The target is a toxin from Rhodobacterales, or possibly one domain of it: MADPRWVIRPAARADLAAIWRYGLETWGEAQADAYADSLFALFDLLADFPEMARERSEFTPPVRIHPSGAHLVIYRLEQGCPDILRILHARQDLTAYLSE

Our starting binder is a nanobody of 123 residues: EVQLVESGGGLVQAGGSLRLSCAASGFTIRNTLIGWYRQAPGKQRVVVASILNEDLTGYSNSVKGRFTISRDNAKNTVYLQMNSLKPEDTAVYYCAKRASSWGSSYYGPGFYWGQGTQVTVSS

This is the structural model for those sequences.
């Protein structure tokens, strides 16, 4: 059985769906799709180089954070595999969203 | 038709340099993750460097500081500048793109691979 290269948590999947919907309504389908594609491409890059973003121990539990456009991709490593926790707007208060 | 064609391989002495090219056709590289991979005799194919854009690059620890991945969007071509080459860099080098940007938790997308280009570093 092939192991996944990365996984996405339900909260992050909901984040992605909301981002896509906003993009569709604001800029149209082509730009919304391109932005979503860039996020998935970043997940693939993180799978290739899981430690490229440093671990941020100021959060509990610690997470890794990588920017993508106007958003931040929040992940941790599970047995070397990126586990995508959230996709949050760069201006959001991360401590409010990451405490559980 | 998606195609990736590697070139620039060859025989070089340790400490030397080579520049590999990956000419892409059938898609635009502008928003596509392109990687260089290598396979030494008897070993599995492993990632060497990847580029999504000029600000989003990654390198394996074995090549960091010696290899530079870059691209030319106008030529739809990705490059790998390999400096300070070592005998352990000897391998067939492949460029690749994923078959789809839509991922899943259990299945990564498949790859489109080039034919490969041989790099041989003599001591």

The site centres on a helical stretch of the target, where acidic Asp37, Asp44 and Asp48 lie among hydrophobic Phe40, Ala41 and Leu45, with Phe49 just beyond. The nanobody, numbered sequentially along its chain, meets it with all three CDR loops and part of its framework.

Every structure and binding effect we'll discuss is computed rather than measured. Each variant is built on, and compared with, the best design so far, which I'll call the incumbent.

## Variant 1: T57V

The T57V variant is predicted to engage the target about as strongly as the starting design does. In CDR2, threonine only grazes the target's Met52, and the similarly shaped valine does likewise, so the hydroxyl appears to matter little. We keep threonine.

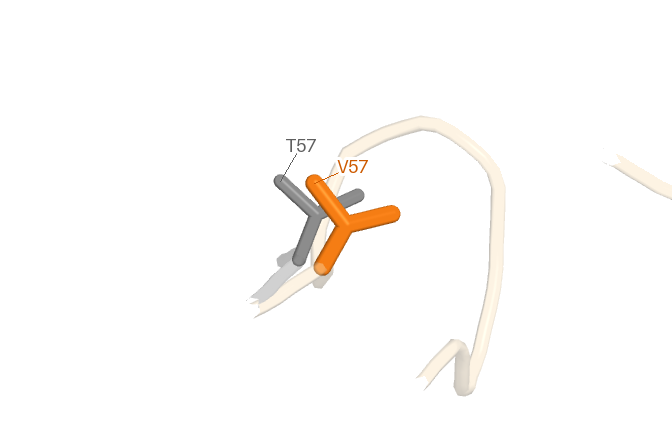
T57V, with the old side chain gray and the new one orange; target residues, blue in other close-ups, are too distant to be drawn. Dashes in these pictures mark polar contacts in a single prediction; the discussion ignores those that don't recur across predictions.

## Variant 2: I29V and G103R

For I29V with G103R, the predicted call is better. Binder position 29, in CDR1, makes no lasting contact with either side chain. In CDR3, Gly103 only brushes the target's Trp6 and Phe40, whereas arginine forms salt bridges with its Glu29 and Asp33. Next door, the binder's Trp102 gains hydrogen bonds to target Asp33 and, through its own backbone, Asp37.

Pairing a positive charge with that acidic patch is the likely explanation, although these swaps arrive together and we can't separate their effects. Both go forward.

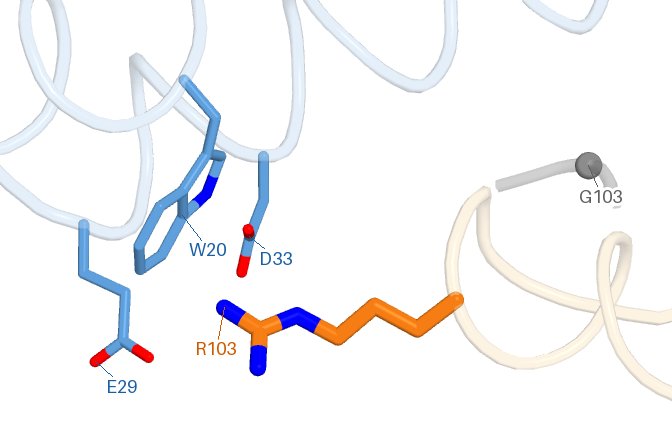
G103R, with the old binder laid onto the new pose, beside target Trp20, Glu29 and Asp33.

## Variant 3: G108Q

If we make the swap G108Q, the binder is expected to hold the target more strongly. Glycine at this CDR3 position has no stable partner. Glutamine rests against the target's Pro4 and Trp6 and hydrogen-bonds to the backbone of its Arg5 and Trp6. An amide suits exposed backbone groups, and it plausibly fastens CDR3 to this loop of the target. Gln108 joins the incumbent.

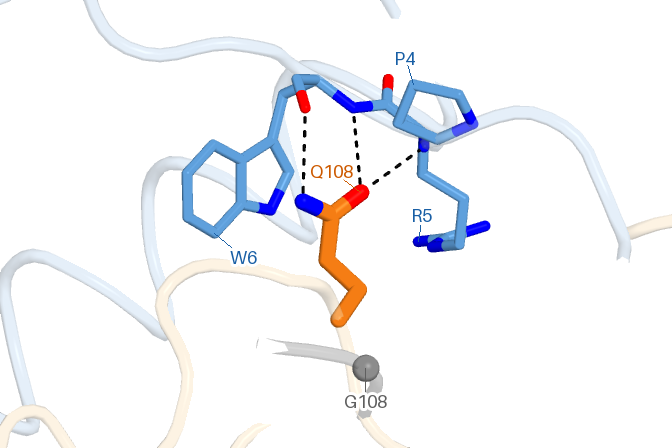
G108Q, with the old binder laid onto the new pose, beside target Pro4, Arg5 and Trp6.

## Variant 4: G58V

G58V seems to enhance predicted affinity. In CDR2, glycine scarcely reaches the target's Leu45 and Phe49, while valine nestles against both and against Met52. The binder's Ser50 gives up its close contact with target Phe49, but covering this hydrophobic patch apparently outweighs that. We carry Val58 forward.

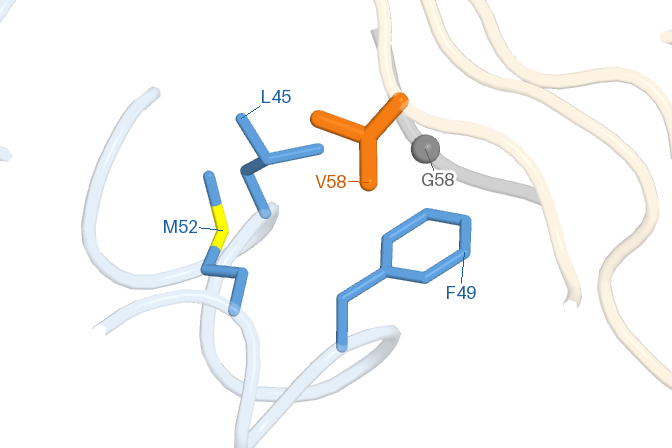
G58V beside target Leu45, Phe49 and Met52.

## Variant 5: R98D

Let's talk about R98D. It leaves predicted binding about the same. Arg98, in CDR3, has mixed surroundings: a salt bridge with the target's Asp44, but also the positive charge of its Arg5 nearby. Aspartate loses both and puts a negative charge beside Asp44. Meanwhile, binder Ser100 gains a hydrogen bond to that same residue, and binder Trp102 loses its packing against target Asp37. The gains and losses may simply cancel, and Arg98 stays.

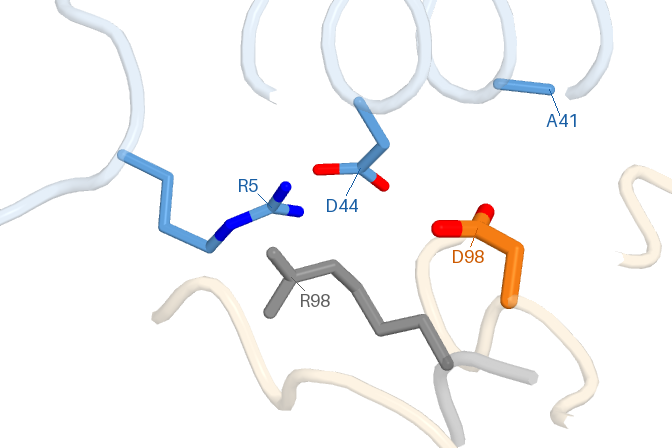
R98D beside target Arg5, Ala41 and Asp44.

## Variant 6: R98W

The R98W variant is modelled to engage the target less strongly than the incumbent does. Tryptophan lies against the target's Arg5 and Asp44 but cannot form a salt bridge. Further along CDR3, Trp102 loses its packing against target Asp37, and Ser105 its contact with target Phe40. Since aspartate gives up the salt bridge without penalty, I suspect that the bulky ring unsettles the loop. We keep arginine.

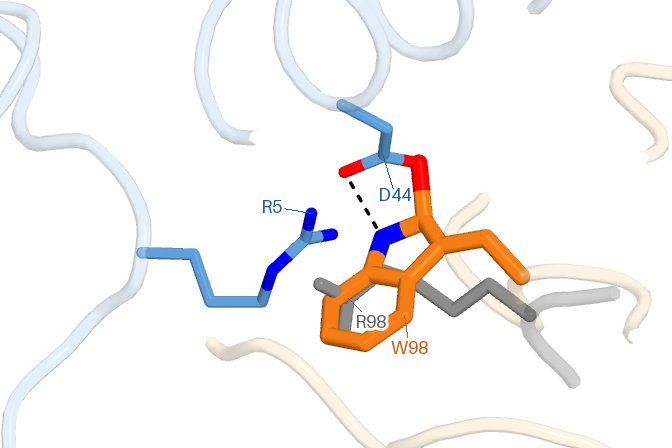
R98W beside target Arg5 and Asp44.

## Variant 7: L33V

For L33V, the computed call is far worse. Leu33, in CDR1, spans the target's Ala41, Asp44 and Leu45, in the middle of the site. Valine, one carbon shorter, keeps only Ala41. Both side chains are hydrophobic, so the lost reach is probably what hurts. Leucine stays.

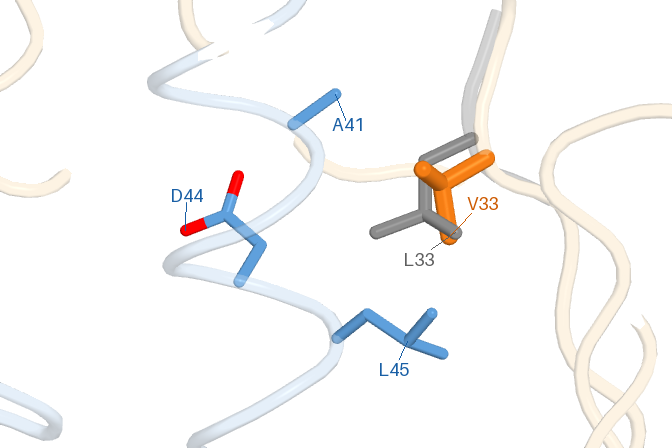
L33V beside target Ala41, Asp44 and Leu45.

## Variant 8: L52V

If we swap in L52V, the binder is predicted to bind less strongly. Leucine at this CDR2 position sits snugly against the target's Ala41, whereas valine merely skims Ala41 and Leu45. Alanine projects very little from a helix, so its partner presumably has to supply the length. The incumbent stands.

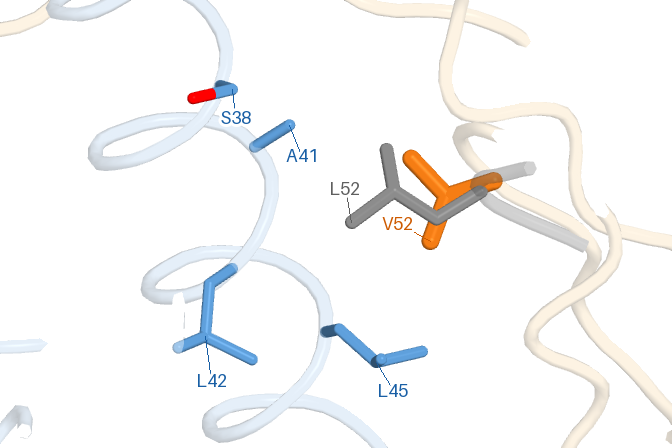
L52V beside target Ser38, Ala41, Leu42 and Leu45.

## Variant 9: V58L

V58L seems to diminish computed affinity. Leucine meets the same target residues as valine: Leu45, Phe49 and Met52. Elsewhere, though, binder Leu52 loses its hold on target Ala41, and binder Arg98 is no longer close to target Arg5. My reading is that the longer side chain nudges the interface out of position without finding a new partner. We keep valine.

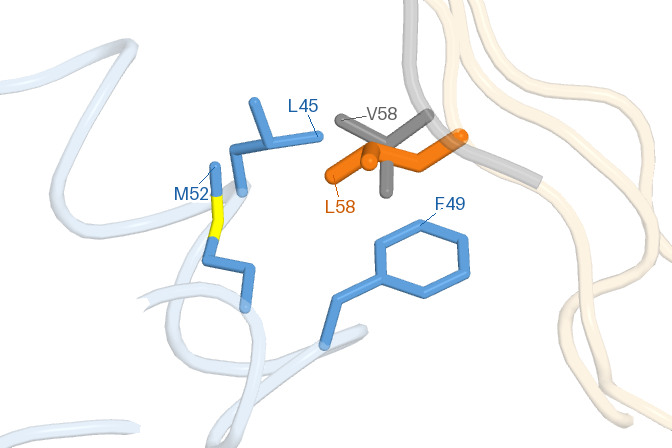
V58L beside target Leu45, Phe49 and Met52.

## Variant 10: S50L

Let's turn to S50L. It badly hurts predicted binding. In the incumbent, this CDR2 serine makes only glancing contact with the target's Leu45, Asp48 and Phe49. Leucine presses against all of them, so the contacts alone don't explain the loss. Perhaps space is tight, or a greasy side chain shields the charge of Asp48 from water. Serine stays.

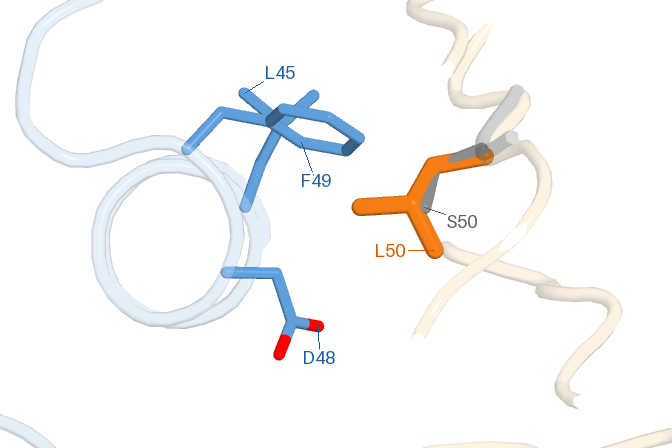
S50L beside target Leu45, Asp48 and Phe49.

## Variant 11: L56W

The L56W variant is predicted to engage the target far less strongly than the incumbent does. Leu56, in CDR2, leans on the target's Leu45 and His66. Tryptophan retains His66 but loses Leu45, which suggests that a broad, rigid ring cannot settle where leucine fits. We keep leucine.

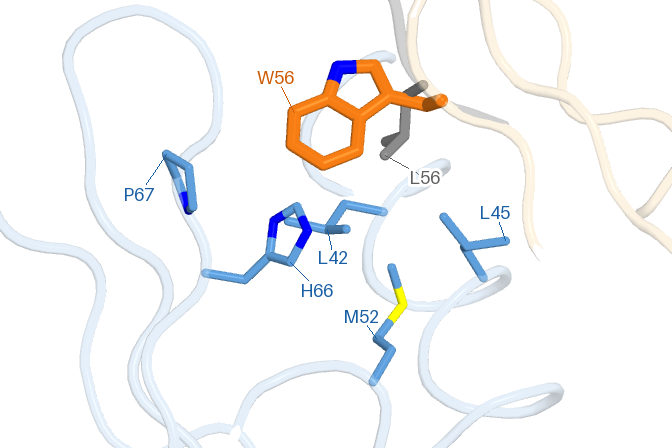
L56W among target Leu42, Leu45, Met52, His66 and Pro67.

## Variant 12: V58W

For V58W, the predicted call is far worse. Like valine, tryptophan covers the target's Leu45, Phe49 and Met52. There are even new contacts, from binder Arg98 to target Phe40 and from binder Tyr107 to target Arg13, the latter including a hydrogen bond.

But the binder's Leu33, Leu52 and Leu56 come away from the target's Asp44, Ala41 and Leu45, respectively. As with leucine here, extra bulk appears to displace neighbours that already fit well. Val58 stays.

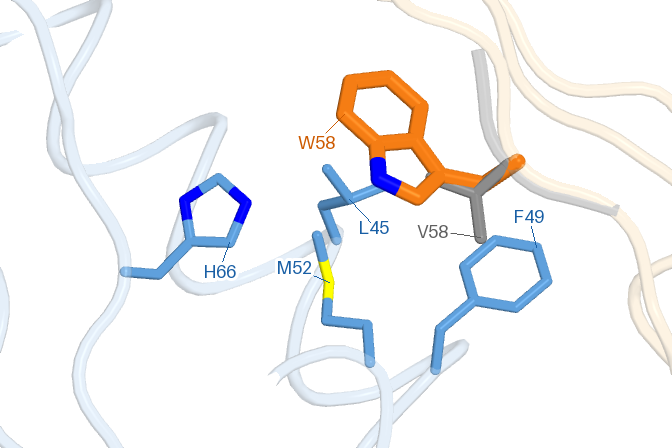
V58W beside target Leu45, Phe49, Met52 and His66.

## Variant 13: R98H

If we make the swap R98H, the binder is expected to bind about as strongly as before. Histidine still touches the target's Asp44, without the salt bridge, and hydrogen-bonds to its Arg5, where arginine presents a like charge. Again binder Ser100 gains a hydrogen bond to target Asp44, while binder Trp102 loses its packing against target Asp37. It looks like another even trade, and the incumbent stands.

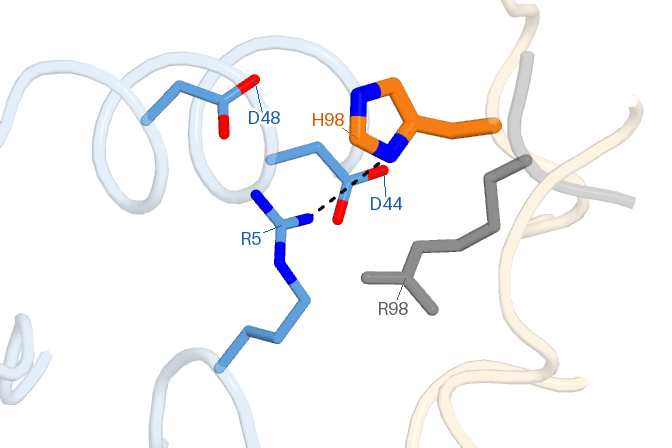
R98H beside target Arg5, Asp44 and Asp48.

## Variant 14: S50Y

S50Y seems to diminish modelled affinity sharply. Tyrosine makes full contact with the target's Leu45, Asp48 and Phe49, which serine only skirts, and hydrogen-bonds to Asp48. Binder Arg98 also picks up target Phe40 and Ala41.

However, binder Leu33 loses target Asp44 and Leu45, and the framework's Tyr37 loses its packing against target Asp48. Taken with the leucine result, this suggests that position 50 has little room to spare. We keep serine.

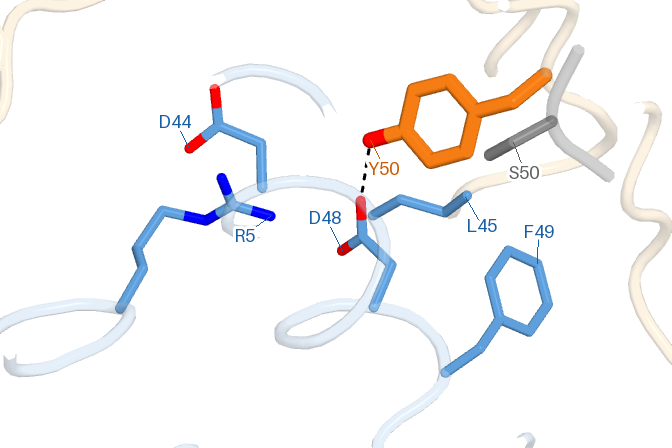
S50Y among target Arg5, Asp44, Leu45, Asp48 and Phe49.

## Variant 15: W102Y and S105V

Let's talk about W102Y with S105V. Together they hurt predicted binding. Trp102, in CDR3, spreads across the target's Leu16, Trp20, Asp33, Ala36, Asp37 and Phe40, and hydrogen-bonds to Asp33. Tyrosine retains just the Phe40 contact and the backbone hydrogen bond to Asp37. At binder position 105, serine and valine both touch target Phe40.

Losing the broad indole ring is the likelier cause, though neither swap is tested alone. Neither goes forward.

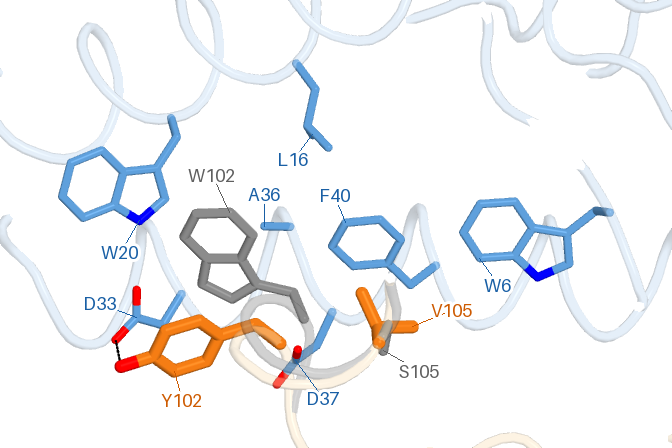
W102Y and S105V among target Trp6, Leu16, Trp20, Asp33, Ala36, Asp37 and Phe40.

## Variant 16: L33R

The L33R variant is computed to engage the target far less strongly than the incumbent does. Arginine keeps the target's Leu45 but loses Ala41 and Asp44, and forms no salt bridge despite the acids nearby.

The surroundings shift too. Binder Leu56 and Val58 lose target Leu45, and binder Leu52 moves onto it from Ala41, while binder Ser50 and Phe111 pick up target Phe49 and Asp44, respectively. A long, charged side chain probably disrupts this hydrophobic cluster. Leu33 stays.

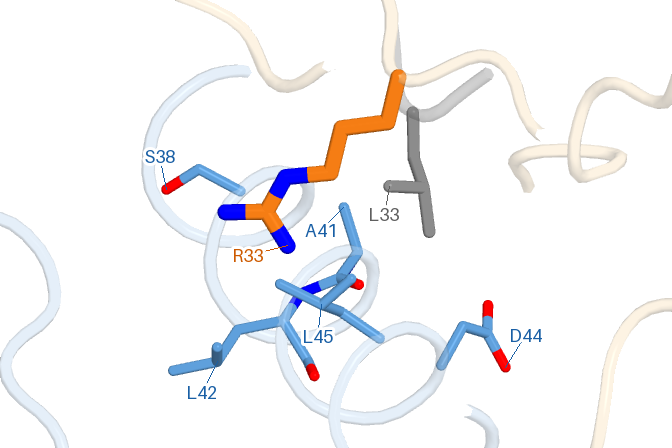
L33R among target Ser38, Ala41, Leu42, Asp44 and Leu45.

## Variant 17: V58A and R98W

For V58A with R98W, the modelled call is worse. Alanine reaches the target's Phe49 but falls short of Leu45 and Met52. Tryptophan again lies against target Arg5 and Asp44 with no salt bridge, and binder Ser105 again loses target Phe40. Because R98W is unfavorable by itself, we can't say what alanine costs, though it covers less of the patch. We take neither swap.

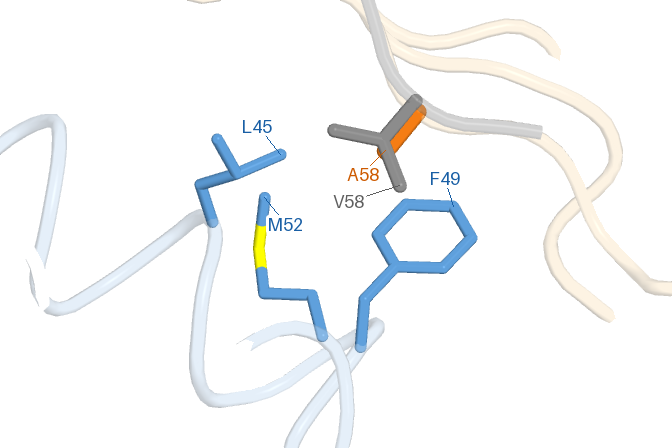
V58A beside target Leu45, Phe49 and Met52.

## Variant 18: L56T and F111P

If we combine L56T and F111P, the binder is predicted to bind about as strongly as the incumbent. Threonine trades leucine's contacts with target Leu45 and His66 for a light touch on Leu45 and Met52. In CDR3, proline gives up phenylalanine's contact with target Arg5. Binder Arg98 settles against Arg5 but loses its salbridge-forming hold on target Asp44, and binder Tyr106 loses target Ile8.

These mostly lost contacts don't explain the even result, and one swap could be masking the other. The incumbent stands.

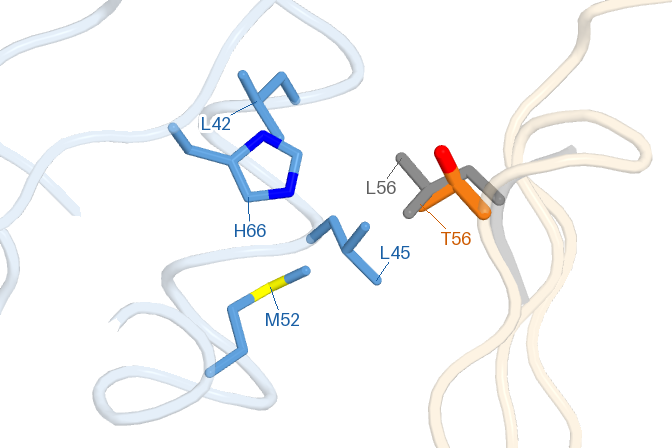
L56T beside target Leu42, Leu45, Met52 and His66.

## Variant 19: N53S

N53S seems to leave predicted affinity intact. Neither asparagine nor serine at this CDR2 position makes a persistent contact with the target. The hydrogen bond from binder Ser100 to target Asp44 appears again, with no evident benefit. We keep asparagine.

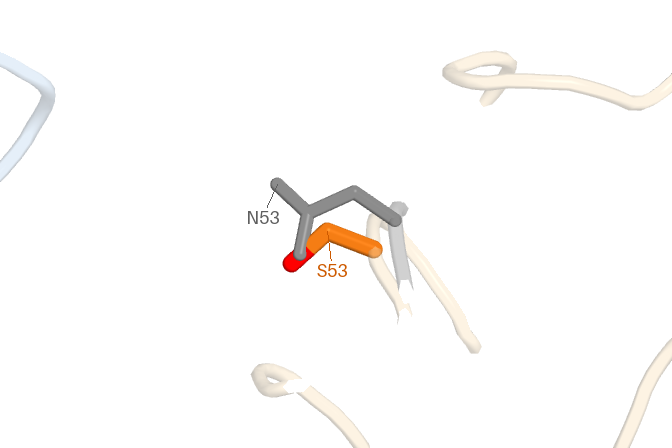
N53S, with no target residue near enough to be drawn.

## What this target wants

The best design overall carries I29V, G58V, G103R and G108Q. It is predicted to bind far better than the start, and its interface is modelled with confidence.

Here is its sequence: EVQLVESGGGLVQAGGSLRLSCAASGFTVRNTLIGWYRQAPGKQRVVVASILNEDLTVYSNSVKGRFTISRDNAKNTVYLQMNSLKPEDTAVYYCAKRASSWRSSYYQPGFYWGQGTQVTVSS

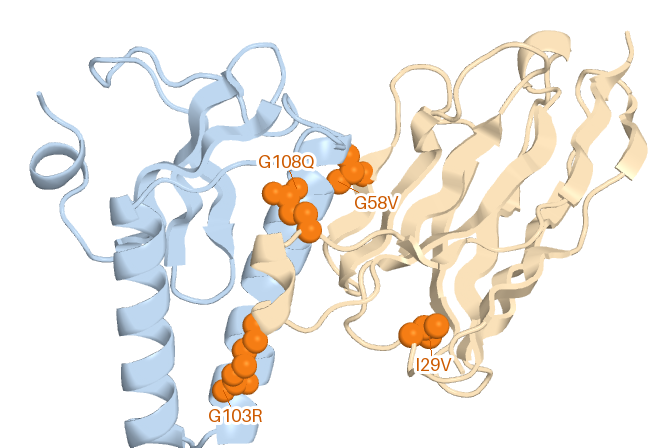
The whole final complex, with the target pale blue, the binder pale orange and the side chains that differ from the start as orange spheres.

The predictions favor a closely fitted hydrophobic centre over the target's Ala41, Leu45, Phe49 and Met52. On the binder, that means leucine's reach at 33 and 52, a compact valine at 58 and a small residue such as serine at 50. Alongside, the framework's Tyr37 and Val47 meet target Asp48.

In CDR3, they favor tryptophan's broad ring at 102 and a positive charge at 103, facing target Glu29 and Asp33, although both lessons come from paired swaps. Glutamine at 108 adds hydrogen bonds to the backbone of the target's N-terminal loop, while binder Tyr106 covers target Ile8, Arg13, Leu16 and Phe40. Binder position 98 accepts arginine, histidine or aspartate, and 53 and 57 tolerate the mild swaps tried.

The predictions argue against shortening the binder's Leu33 or Leu52, putting arginine at 33, enlarging 50, going beyond valine's size at 58, or placing tryptophan at 56 or 98. They favor added contacts where there is room, provided that the central leucines stay seated on the target.